Nanobody substitutions against an Akkermansia thioredoxin domain-containing protein

The site on this Akkermansia thioredoxin domain-containing protein mixes lysines with tyrosines and a few aliphatic residues. Lysine carries a positive charge on a flexible hydrocarbon stem, and tyrosine a hydroxyl on a flat ring, so a binder faces charge, hydrogen-bonding groups and greasy surface side by side.

Target sequence: MKKLITLLTVCSLSVLSQAWADVKLPKGTFTTDRLEEALKTAREQKKPVAYLYTNTATTCPLASGASEGFLEAVGRRCVLVYLPVKDGKKSGVSDAVKTALKQGKYYPKLVLTDTDGGRAQCFTYEAYKADSKKTGREIKRQITALSKKQG

Starting nanobody: QVQLVESGGGLVQAGGSLRLSCAVSGRTSDINFMGWFRQAPGKEREFVATIRWDDGDTLYADSVKGRFTISRDTAKNMVFLQMNSLKIEDTALYYCAVSETFAWQDAGERGAYDYWGQGTQVTVSS

Structure prediction before any mutation:
Amino acid sequence: MKKLITLLTVCSLSVLSQAWADVKLPKGTFTTDRLEEALKTAREQKKPVAYLYTNTATTCPLASGASEGFLEAVGRRCVLVYLPVKDGKKSGVSDAVKTALKQGKYYPKLVLTDTDGGRAQCFTYEAYKADSKKTGREIKRQITALSKKQG
Amino acid sequence: QVQLVESGGGLVQAGGSLRLSCAVSGRTSDINFMGWFRQAPGKEREFVATIRWDDGDTLYADSVKGRFTISRDTAKNMVFLQMNSLKIEDTALYYCAVSETFAWQDAGERGAYDYWGQGTQVTVSS
């Protein structure tokens, strides 16, 4: 917490316009109250499901940058579900996804699954920060693997 | 439904020690943090300490670091607060609380905690 607050303070003073930019979710992103609709869409489109656990209102460039990096790696290849860090209900989210979300200490997190919530794999902020290019490649590889099993 | 039962509060002289306990029951599989908050008369409820259930990693308010220790018993679904070197300003109603958050960024904030106990009174006398 304190390390992130320190980073946010320094980043906010140095990059004011970027510190105020919200994370923009793609059109068609589902919320948890529409999870059954998201799963139906994933089955119809034969796409994996991607859960993005983040705070879209964060002013920390590191957190917003990682969220945007996860979104870029996912592209249009998954049905996207937004899981808010704050005030978000996780009702209907499978136990496999919840277990995967326990990986890592910080948001954002990205969990990829098939439509049944199986084969859940979490990609953490820590992994992204350590090597964003590798994490992006691993996300894309997993999406490909999940897409082949759905067909 | 999650139920929280605090115990161990009481009257203690400044410089003394007290151990609070919290038993958590019901549907606990979604709980990721268990913590303690306190509220003195006329003040807002404030964070004291929290522990991440899966790995035992901890976070403390600055005002209690070095004096208070949070710990857990995973087999019994219990969390504890050992309070040493108590000061008059530690006098408060102490609440056990649990959170389903997955992230440390919010683990020290009241808004991240989903279920709360009734509180146990700690009174520190001079």
């Amino acid at each position: 917490m304190k390390k992130l607050i320190t980073l946010l303070t320094v980043c906010s003073l140095s990059v004011l316009s970027q510190a105020w930019a919200d994370v923009k979710l793609p059109k068609g992103t589902f919320t948890t109250d529409r999870l059954e609709e998201a799963l139906k869409t994933a089955r119809e489109q034969k796409k994996p499901v991607a859960y993005l656990y983040t705070n879209t209102a964060t002013t920390c460039p590191l957190a917003s940058g990682a969220s945007e990096g996860f979104l870029e790696a996912v592209g249009r290849r998954c049905v996207l579900v937004y899981l808010p860090v704050k005030d978000g209900k996780k009702s209907g989210v499978s136990d496999a996804v919840k277990t995967a979300l326990k990986q890592g200490k910080y948001y954002p997190k990205l969990v990829l699954t098939d439509t049944d919530g199986g084969r859940a794999q979490c990609f953490t902020y820590e992994a992204y920060k350590a090597d964003s290019k590798k994490t992006g490649r691993e996300i894309k590889r997993q999406i490909t693997a999940l897409s082949k099993k759905q067909g | 439904q999650v139920q929280l039962v605090e115990s161990g509060g009481g009257l203690v002289q400044a410089g003394g020690s007290l151990r609070l306990s919290c038993a958590v029951s019901g549907r606990t599989s979604d709980i990721n943090f268990m913590g303690w908050f306190r509220q003195a008369p006329g003040k807002e409820r404030e964070f004291v300490a929290t522990i991440r259930w899966d790995d035992g990693d901890t976070l403390y308010a600055d005002s209690v670091k070095g004096r208070f220790t949070i710990s857990r018993d995973t087999a019994k679904n219990m969390v504890f607060l050992q309070m040493n070197s108590l000061k008059i300003e530690d006098t408060a109603l102490y609440y056990c609380a649990v959170s389903e958050t997955f992230a440390w960024q919010d683990a020290g904030e009241r808004g991240a905690y989903d279920y709360w106990g009734q509180g146990t009174q700690v009174t520190v006398s001079s």

Every structure and every judgment of binding here comes from computation, and none from experiment. Residues are numbered sequentially along each chain, without an antibody scheme.

At the start, the binder's CDR3 lays residues 101 to 106 across a patch that includes target Tyr53, Leu101, Tyr106 and Tyr107. CDR1 meets target Lys98 and Lys102, while CDR2 reaches target Lys105 and the backbone nearby. Each variant is built on, and compared with, the best design so far, called the parent.

1. This variant has asparagine in place of Asp55, which grazes target Lys105, and glutamate in place of Asp57, which forms a salt bridge with that lysine. Once both are in the sequence, predicted affinity is about unchanged, and the parent stays. Asn55 has no lasting contact and binder Asp30 stops packing against target Lys98, but Glu57 keeps the bridge, suggesting that either acid can serve.

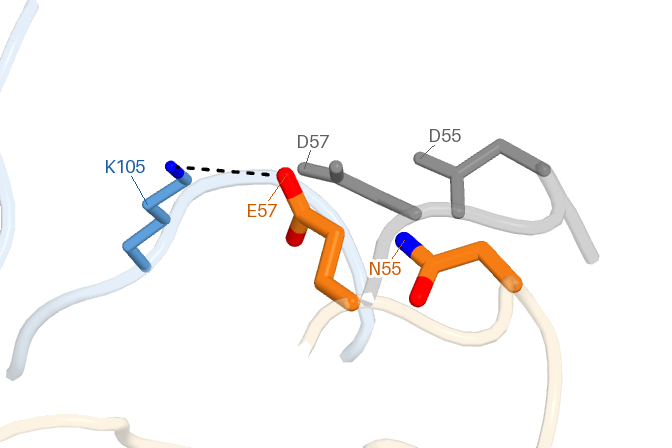
Glutamate in place of Asp57 and asparagine in place of Asp55 near target Lys105, with old side chains gray, new ones orange and target residues blue. Throughout, dashed lines are the polar contacts of just the one model drawn; some don't hold up in repeat predictions, and the text doesn't count them.

2. Lysine goes in place of Ala103, which rests against target Tyr106 and Tyr107. As a result, much of the predicted affinity is lost. No reliable pose emerges, plausibly because a long cation suits neither the space by the rings nor the surrounding target lysines.

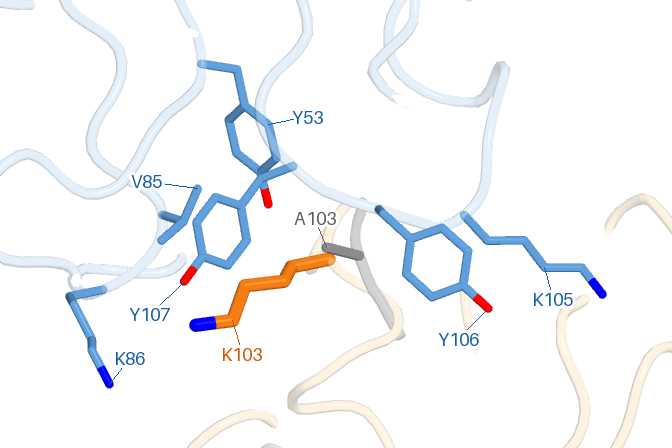
Lysine in place of Ala103, with target Tyr53, Tyr106 and Tyr107.

3. Isoleucine in place of Asp30 comes with leucine in place of Phe102. The aspartate pairs with target Lys98, and the ring lies against target Tyr53, Lys90, Lys98, Leu101 and Lys102. This variant's modelled affinity probably sinks below the parent's. The binder shifts, Ile30 finds no steady partner, Leu102 makes only glancing contacts, and binder Thr101 loses its hydrogen bond to target Tyr53. Either substitution could be responsible.

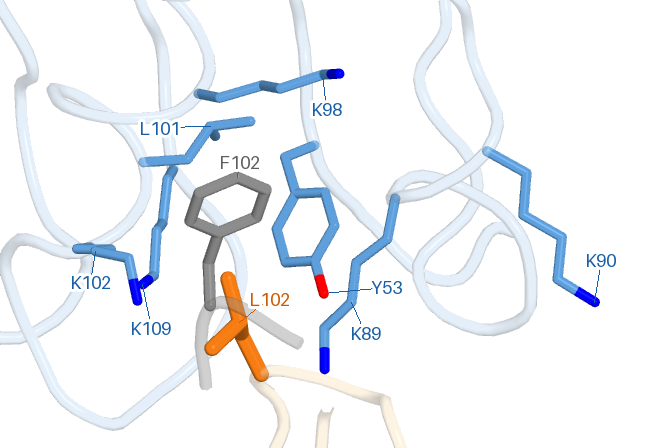
Leucine in place of Phe102, with target Tyr53, Lys98, Leu101 and Lys109.

4. The binder takes glutamate in place of Asn32, which leans on target Lys102, and tyrosine in place of Gln105, which contacts target Tyr106 and Tyr107 and hydrogen-bonds to the latter's backbone. With both present, affinity is expected to be far lower. There is no dependable pose to inspect. A ring may be unable to reproduce glutamine's bond, but the two effects cannot be separated.

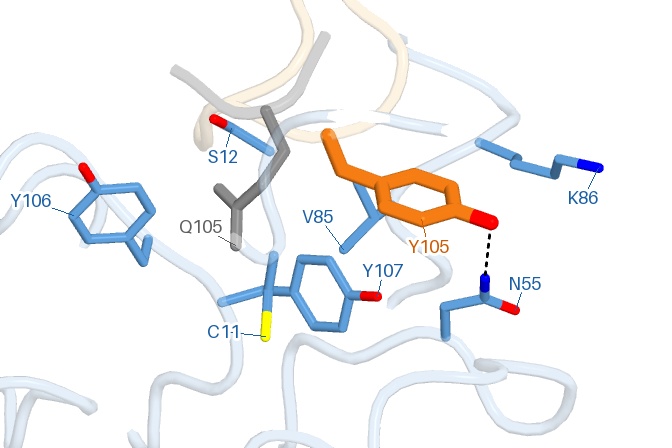
Tyrosine in place of Gln105, with target Lys86, Tyr106 and Tyr107.

5. Leucine in place of Phe102 now comes alone, removing the ring from among target Tyr53, Leu101 and three lysines. As a result, computed affinity is lost. Leu102 keeps the backbone hydrogen bonds to target Tyr53 and Lys109 but no longer packs against target Lys98 or Lys102. Binder Asp30's packing and Thr101's hydrogen bond also go. Leucine seems too small to cover this surface.

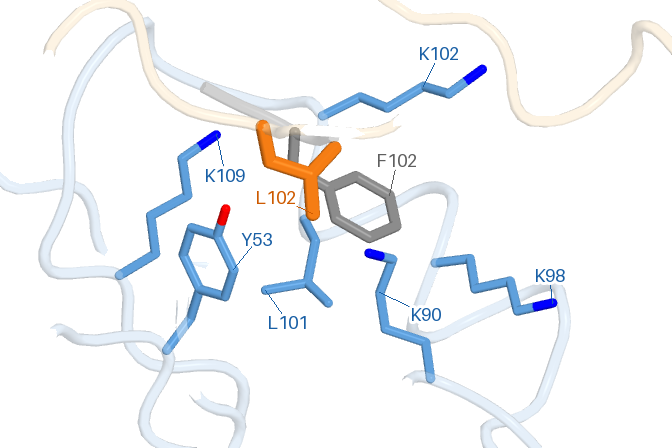
Leucine in place of Phe102, with target Tyr53, Lys90, Lys98, Leu101 and Lys102.

6. Phenylalanine goes in place of Trp104, a CDR3 residue that lies against target Lys105 and Tyr106 and bonds to the lysine backbone to backbone. The variant's predicted affinity probably rises above the parent's, and it becomes the new parent. Phe104 makes the same contacts, so they do not explain the gain; the smaller ring may simply fit more easily.

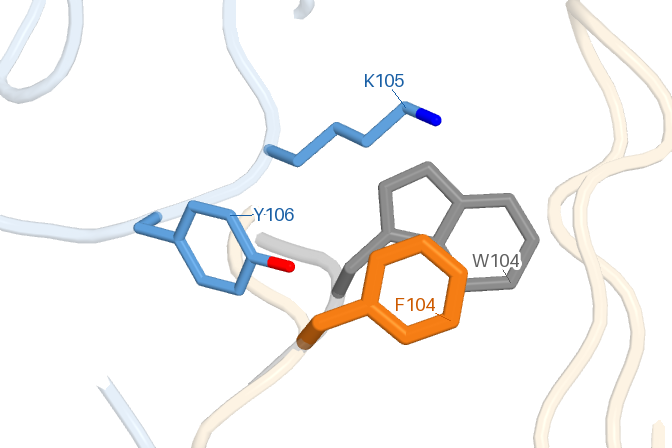
Phenylalanine in place of Trp104, with target Lys105 and Tyr106.

7. Arginine in place of Asp30 reverses a CDR1 charge that bridges to target Lys98 but also sits near target Asp95. Once it is in the sequence, predicted affinity is lower. Arg30 settles on no partner, although binder Phe102 picks up target Lys90. The lost attraction to the lysine apparently outweighs any relief from separating two acids.

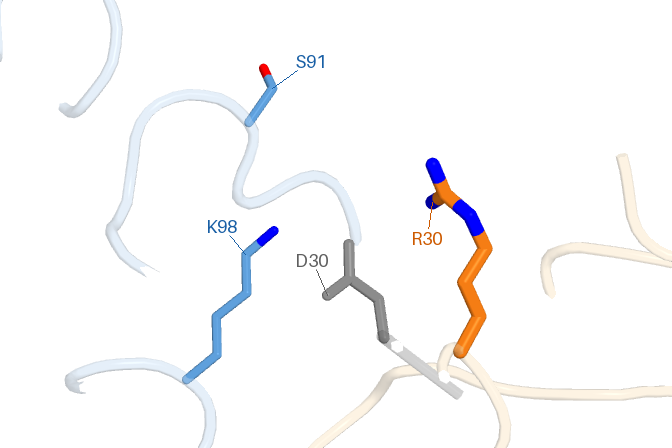
Arginine in place of Asp30, with target Ser91 and Lys98.

8. Glutamine goes in place of Phe102, whose ring in this parent contacts target Tyr53, Lys98, Leu101 and Lys102. The substitution costs modelled affinity. Gln102 retains the backbone hydrogen bonds and most of those neighbours, but not target Lys98. A flexible polar amide is presumably a poorer match than a ring for this largely hydrocarbon surface.

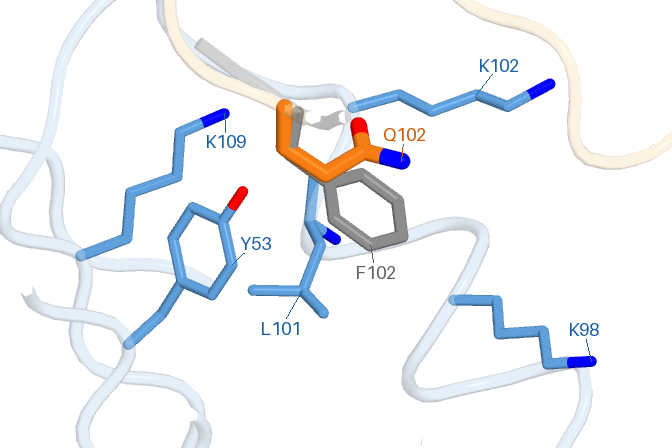
Glutamine in place of Phe102, with target Tyr53, Lys98, Leu101 and Lys102.

9. This variant combines serine in place of Asp55, which brushes target Lys105, with leucine in place of Glu100, which has no regular target partner. Its computed affinity probably falls below the parent's. Ser55 makes no stable contact, while Leu100 packs against target Lys89 and binder Asp114 forms a salt bridge with it. These additions do not explain a loss, though removing two acids near a lysine-rich surface might.

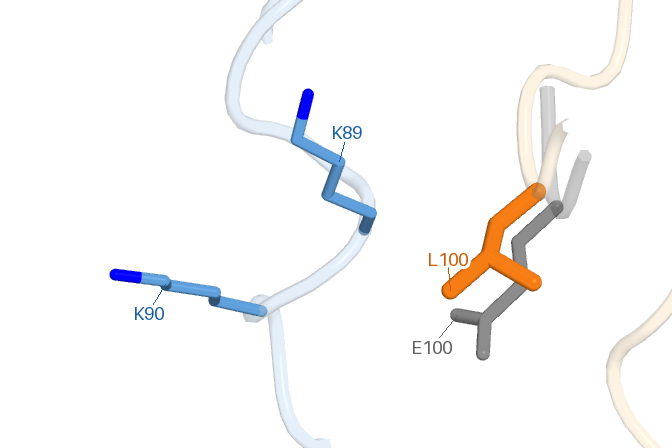
Leucine in place of Glu100, with target Lys89 and Lys90.

10. Lysine in place of Gln105 removes the amide that lies along target Tyr106 and Tyr107 and bonds to the Tyr107 backbone. With it in the sequence, affinity is predicted to be far lower. The binder has no trustworthy placement. Losing the amide, adding positive charge near target lysines, or both could be the cause.

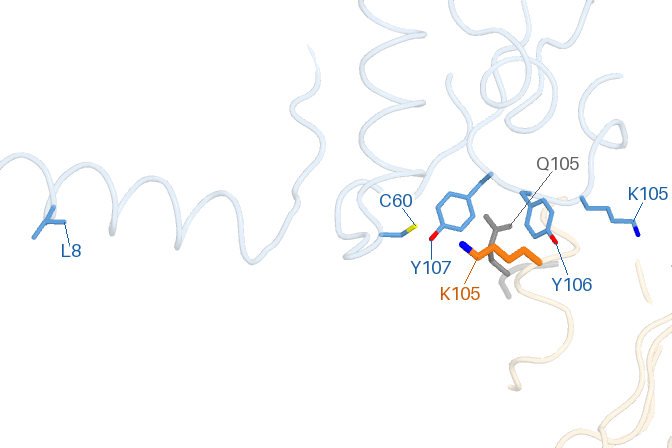
Lysine in place of Gln105, with target Lys105, Tyr106 and Tyr107.

11. In CDR1, lysine goes in place of Asn32, which now only skims target Lys102. As a result, predicted affinity drops steeply. No convincing pose is found. Since the old contact is so light, repulsion or crowding from the new side chain is a likelier reason than a missing interaction.

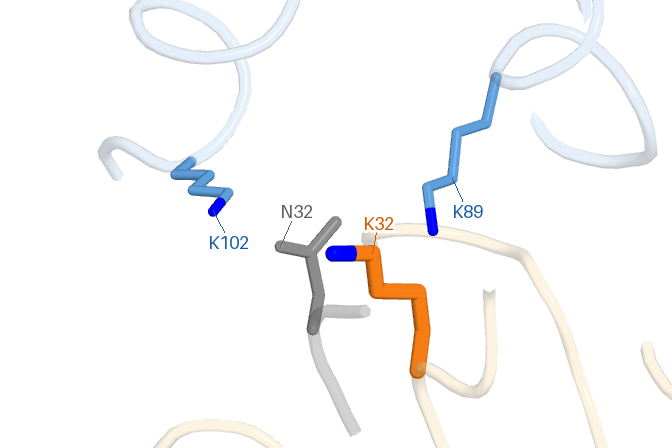
Lysine in place of Asn32, with target Lys89 and Lys102.

12. Leucine in place of Asp54 in CDR2 accompanies glutamate in place of Gly111 in CDR3. The aspartate just reaches target Lys102, and the glycine has no steady contact. This variant's modelled affinity probably exceeds the parent's, and both substitutions carry forward. Neither new residue engages the target more than the old one, but binder Phe102 gains packing against target Lys90, and binder Asp106 a salt bridge to target Lys86. The benefit may be indirect and cannot be assigned to either substitution.

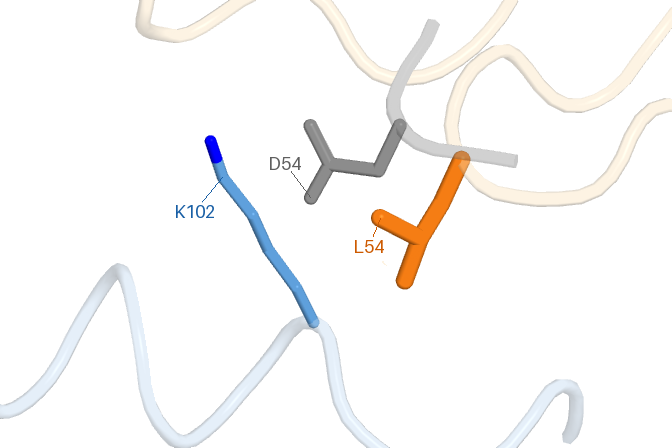
Leucine in place of Asp54, with target Lys102.

13. Alanine in place of Phe102 leaves a methyl where the ring meets target Tyr53, Lys90, Lys98, Leu101 and Lys102. Once it is present, expected affinity is far lower. The backbone bonds survive, but packing against all three lysines disappears and the pose moves. Binder Asp30 loses its bridge to target Lys98, and binder Asp57 its packing against target Lys105, suggesting that the ring helps position the other loops.

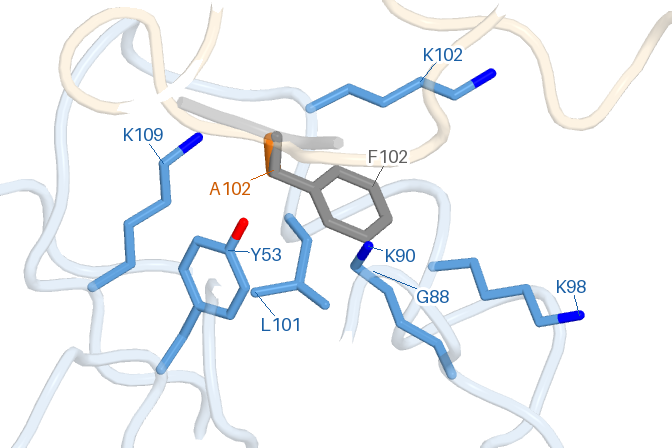
Alanine in place of Phe102, with target Tyr53, Lys90, Lys98, Leu101 and Lys102.

14. The binder receives alanine in place of Ser29, whose backbone hydrogen-bonds to target Lys102, and arginine in place of Asp57, which packs and pairs with target Lys105. Together they cause a large loss of predicted affinity, leaving no credible pose. Alanine can still offer a backbone bond, so the charge reversal is the likelier cause, though it is not tested alone.

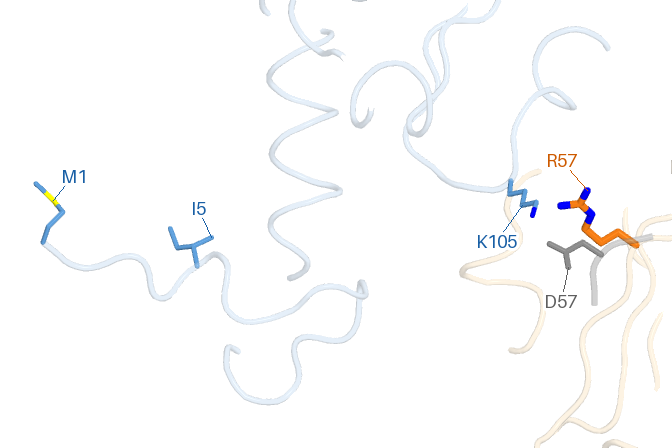
Arginine in place of Asp57, with target Met1, Ile5 and Lys105.

15. Isoleucine goes in place of Thr101, the CDR3 residue that hydrogen-bonds to target Tyr53. The variant's computed affinity probably climbs above the parent's, and it takes over as parent. Ile101 only lightly meets target Tyr53 and Val85, and the two contacts gained in variant 12 lapse. The contacts leave the gain unexplained, although a nonpolar branched side chain may suit those neighbours.

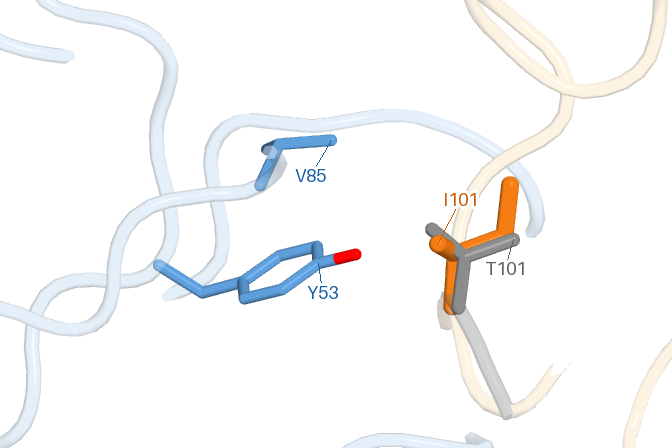
Isoleucine in place of Thr101, with target Tyr53 and Val85.

16. Leucine in place of Phe104 exchanges the ring lying on target Lys105 and Tyr106 for an aliphatic group. With this change, predicted affinity is lower. Leu104 keeps the backbone bond and the tyrosine contact but stops packing against the lysine. Both aromatic residues tried here cover the pair, so a flat face probably helps.

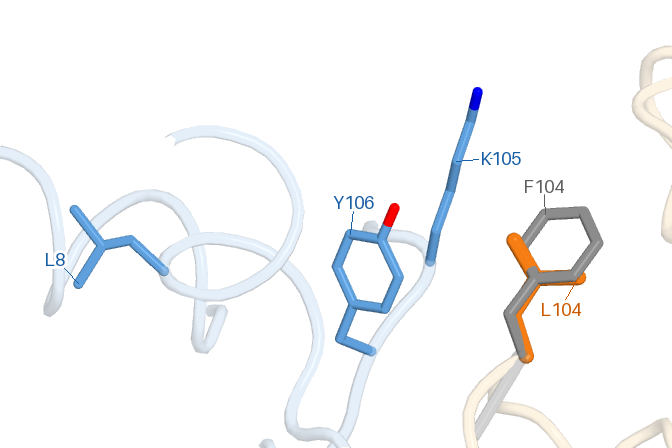
Leucine in place of Phe104, with target Leu8, Lys105 and Tyr106.

17. Threonine goes in place of Gln105, shortening the side chain that spans target Tyr106 and Tyr107 and bonds to the latter's backbone. As a result, a great deal of modelled affinity is lost. Thr105 retains only the packing against target Tyr107. Binder Arg52 comes away from target Lys105, though binder Phe102 regains target Lys90. Threonine is also neutral and polar, so glutamine's reach and amide geometry appear to matter.

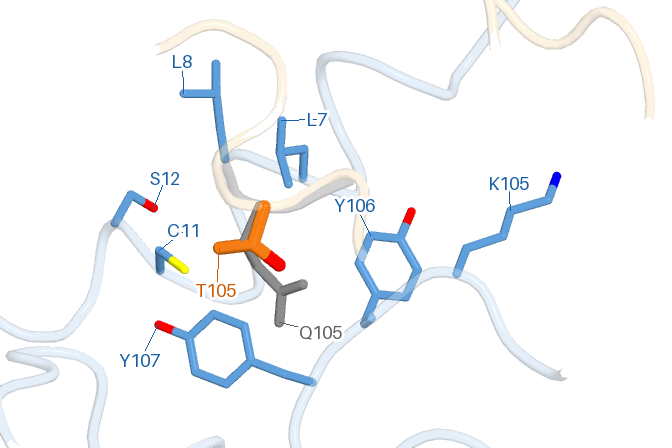
Threonine in place of Gln105, with target Lys105, Tyr106 and Tyr107.

The best design overall is variant 15, with leucine in place of Asp54, isoleucine in place of Thr101, phenylalanine in place of Trp104 and glutamate in place of Gly111. It is predicted to bind far better than the start, through a confidently modelled interface.

Final sequence: QVQLVESGGGLVQAGGSLRLSCAVSGRTSDINFMGWFRQAPGKEREFVATIRWLDGDTLYADSVKGRFTISRDTAKNMVFLQMNSLKIEDTALYYCAVSEIFAFQDAGEREAYDYWGQGTQVTVSS

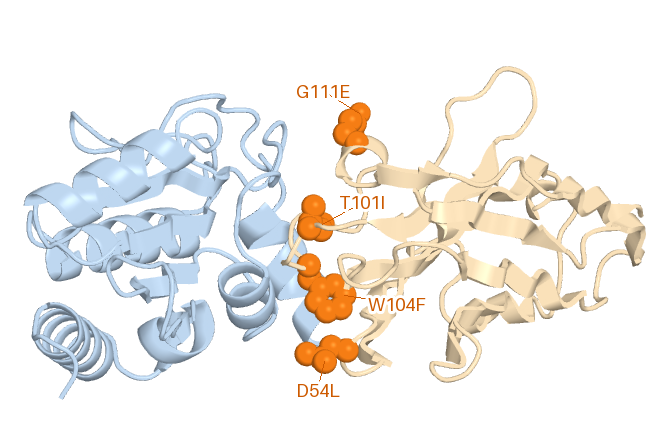
The final complex, with the target pale blue, the binder pale orange and side chains that differ from the start as orange spheres.

The predictions favor a binder whose CDR3 carries the interface through close packing and backbone hydrogen bonds. Position 102 prefers phenylalanine, spread over target Tyr53, Leu101, Lys98 and Lys102, to leucine, glutamine or alanine. Against target Tyr106 and Tyr107, the favored residues are a small alanine at 103 and a glutamine at 105 that reaches the target backbone. Position 104 does best with phenylalanine, ahead of tryptophan and leucine, and 101 does better with isoleucine than threonine.

Around that core, the predictions favor acids facing the target's lysines. In the final model, binder Asp30 pairs with target Lys98, binder Asp55 and Asp57 with target Lys105, Asp57 also with target Lys2, and binder Glu109 with target Lys86. Binder Arg52 holds the target backbone at Lys102 and Gly104, so an existing cation can have a role. However, every variant that adds one, at 30, 32, 57, 103 or 105, is predicted to bind less well, with 57 tested only in a pair. The main things to avoid are new positive charge on this face, loss of the rings at 102 and 104, and replacement of Gln105.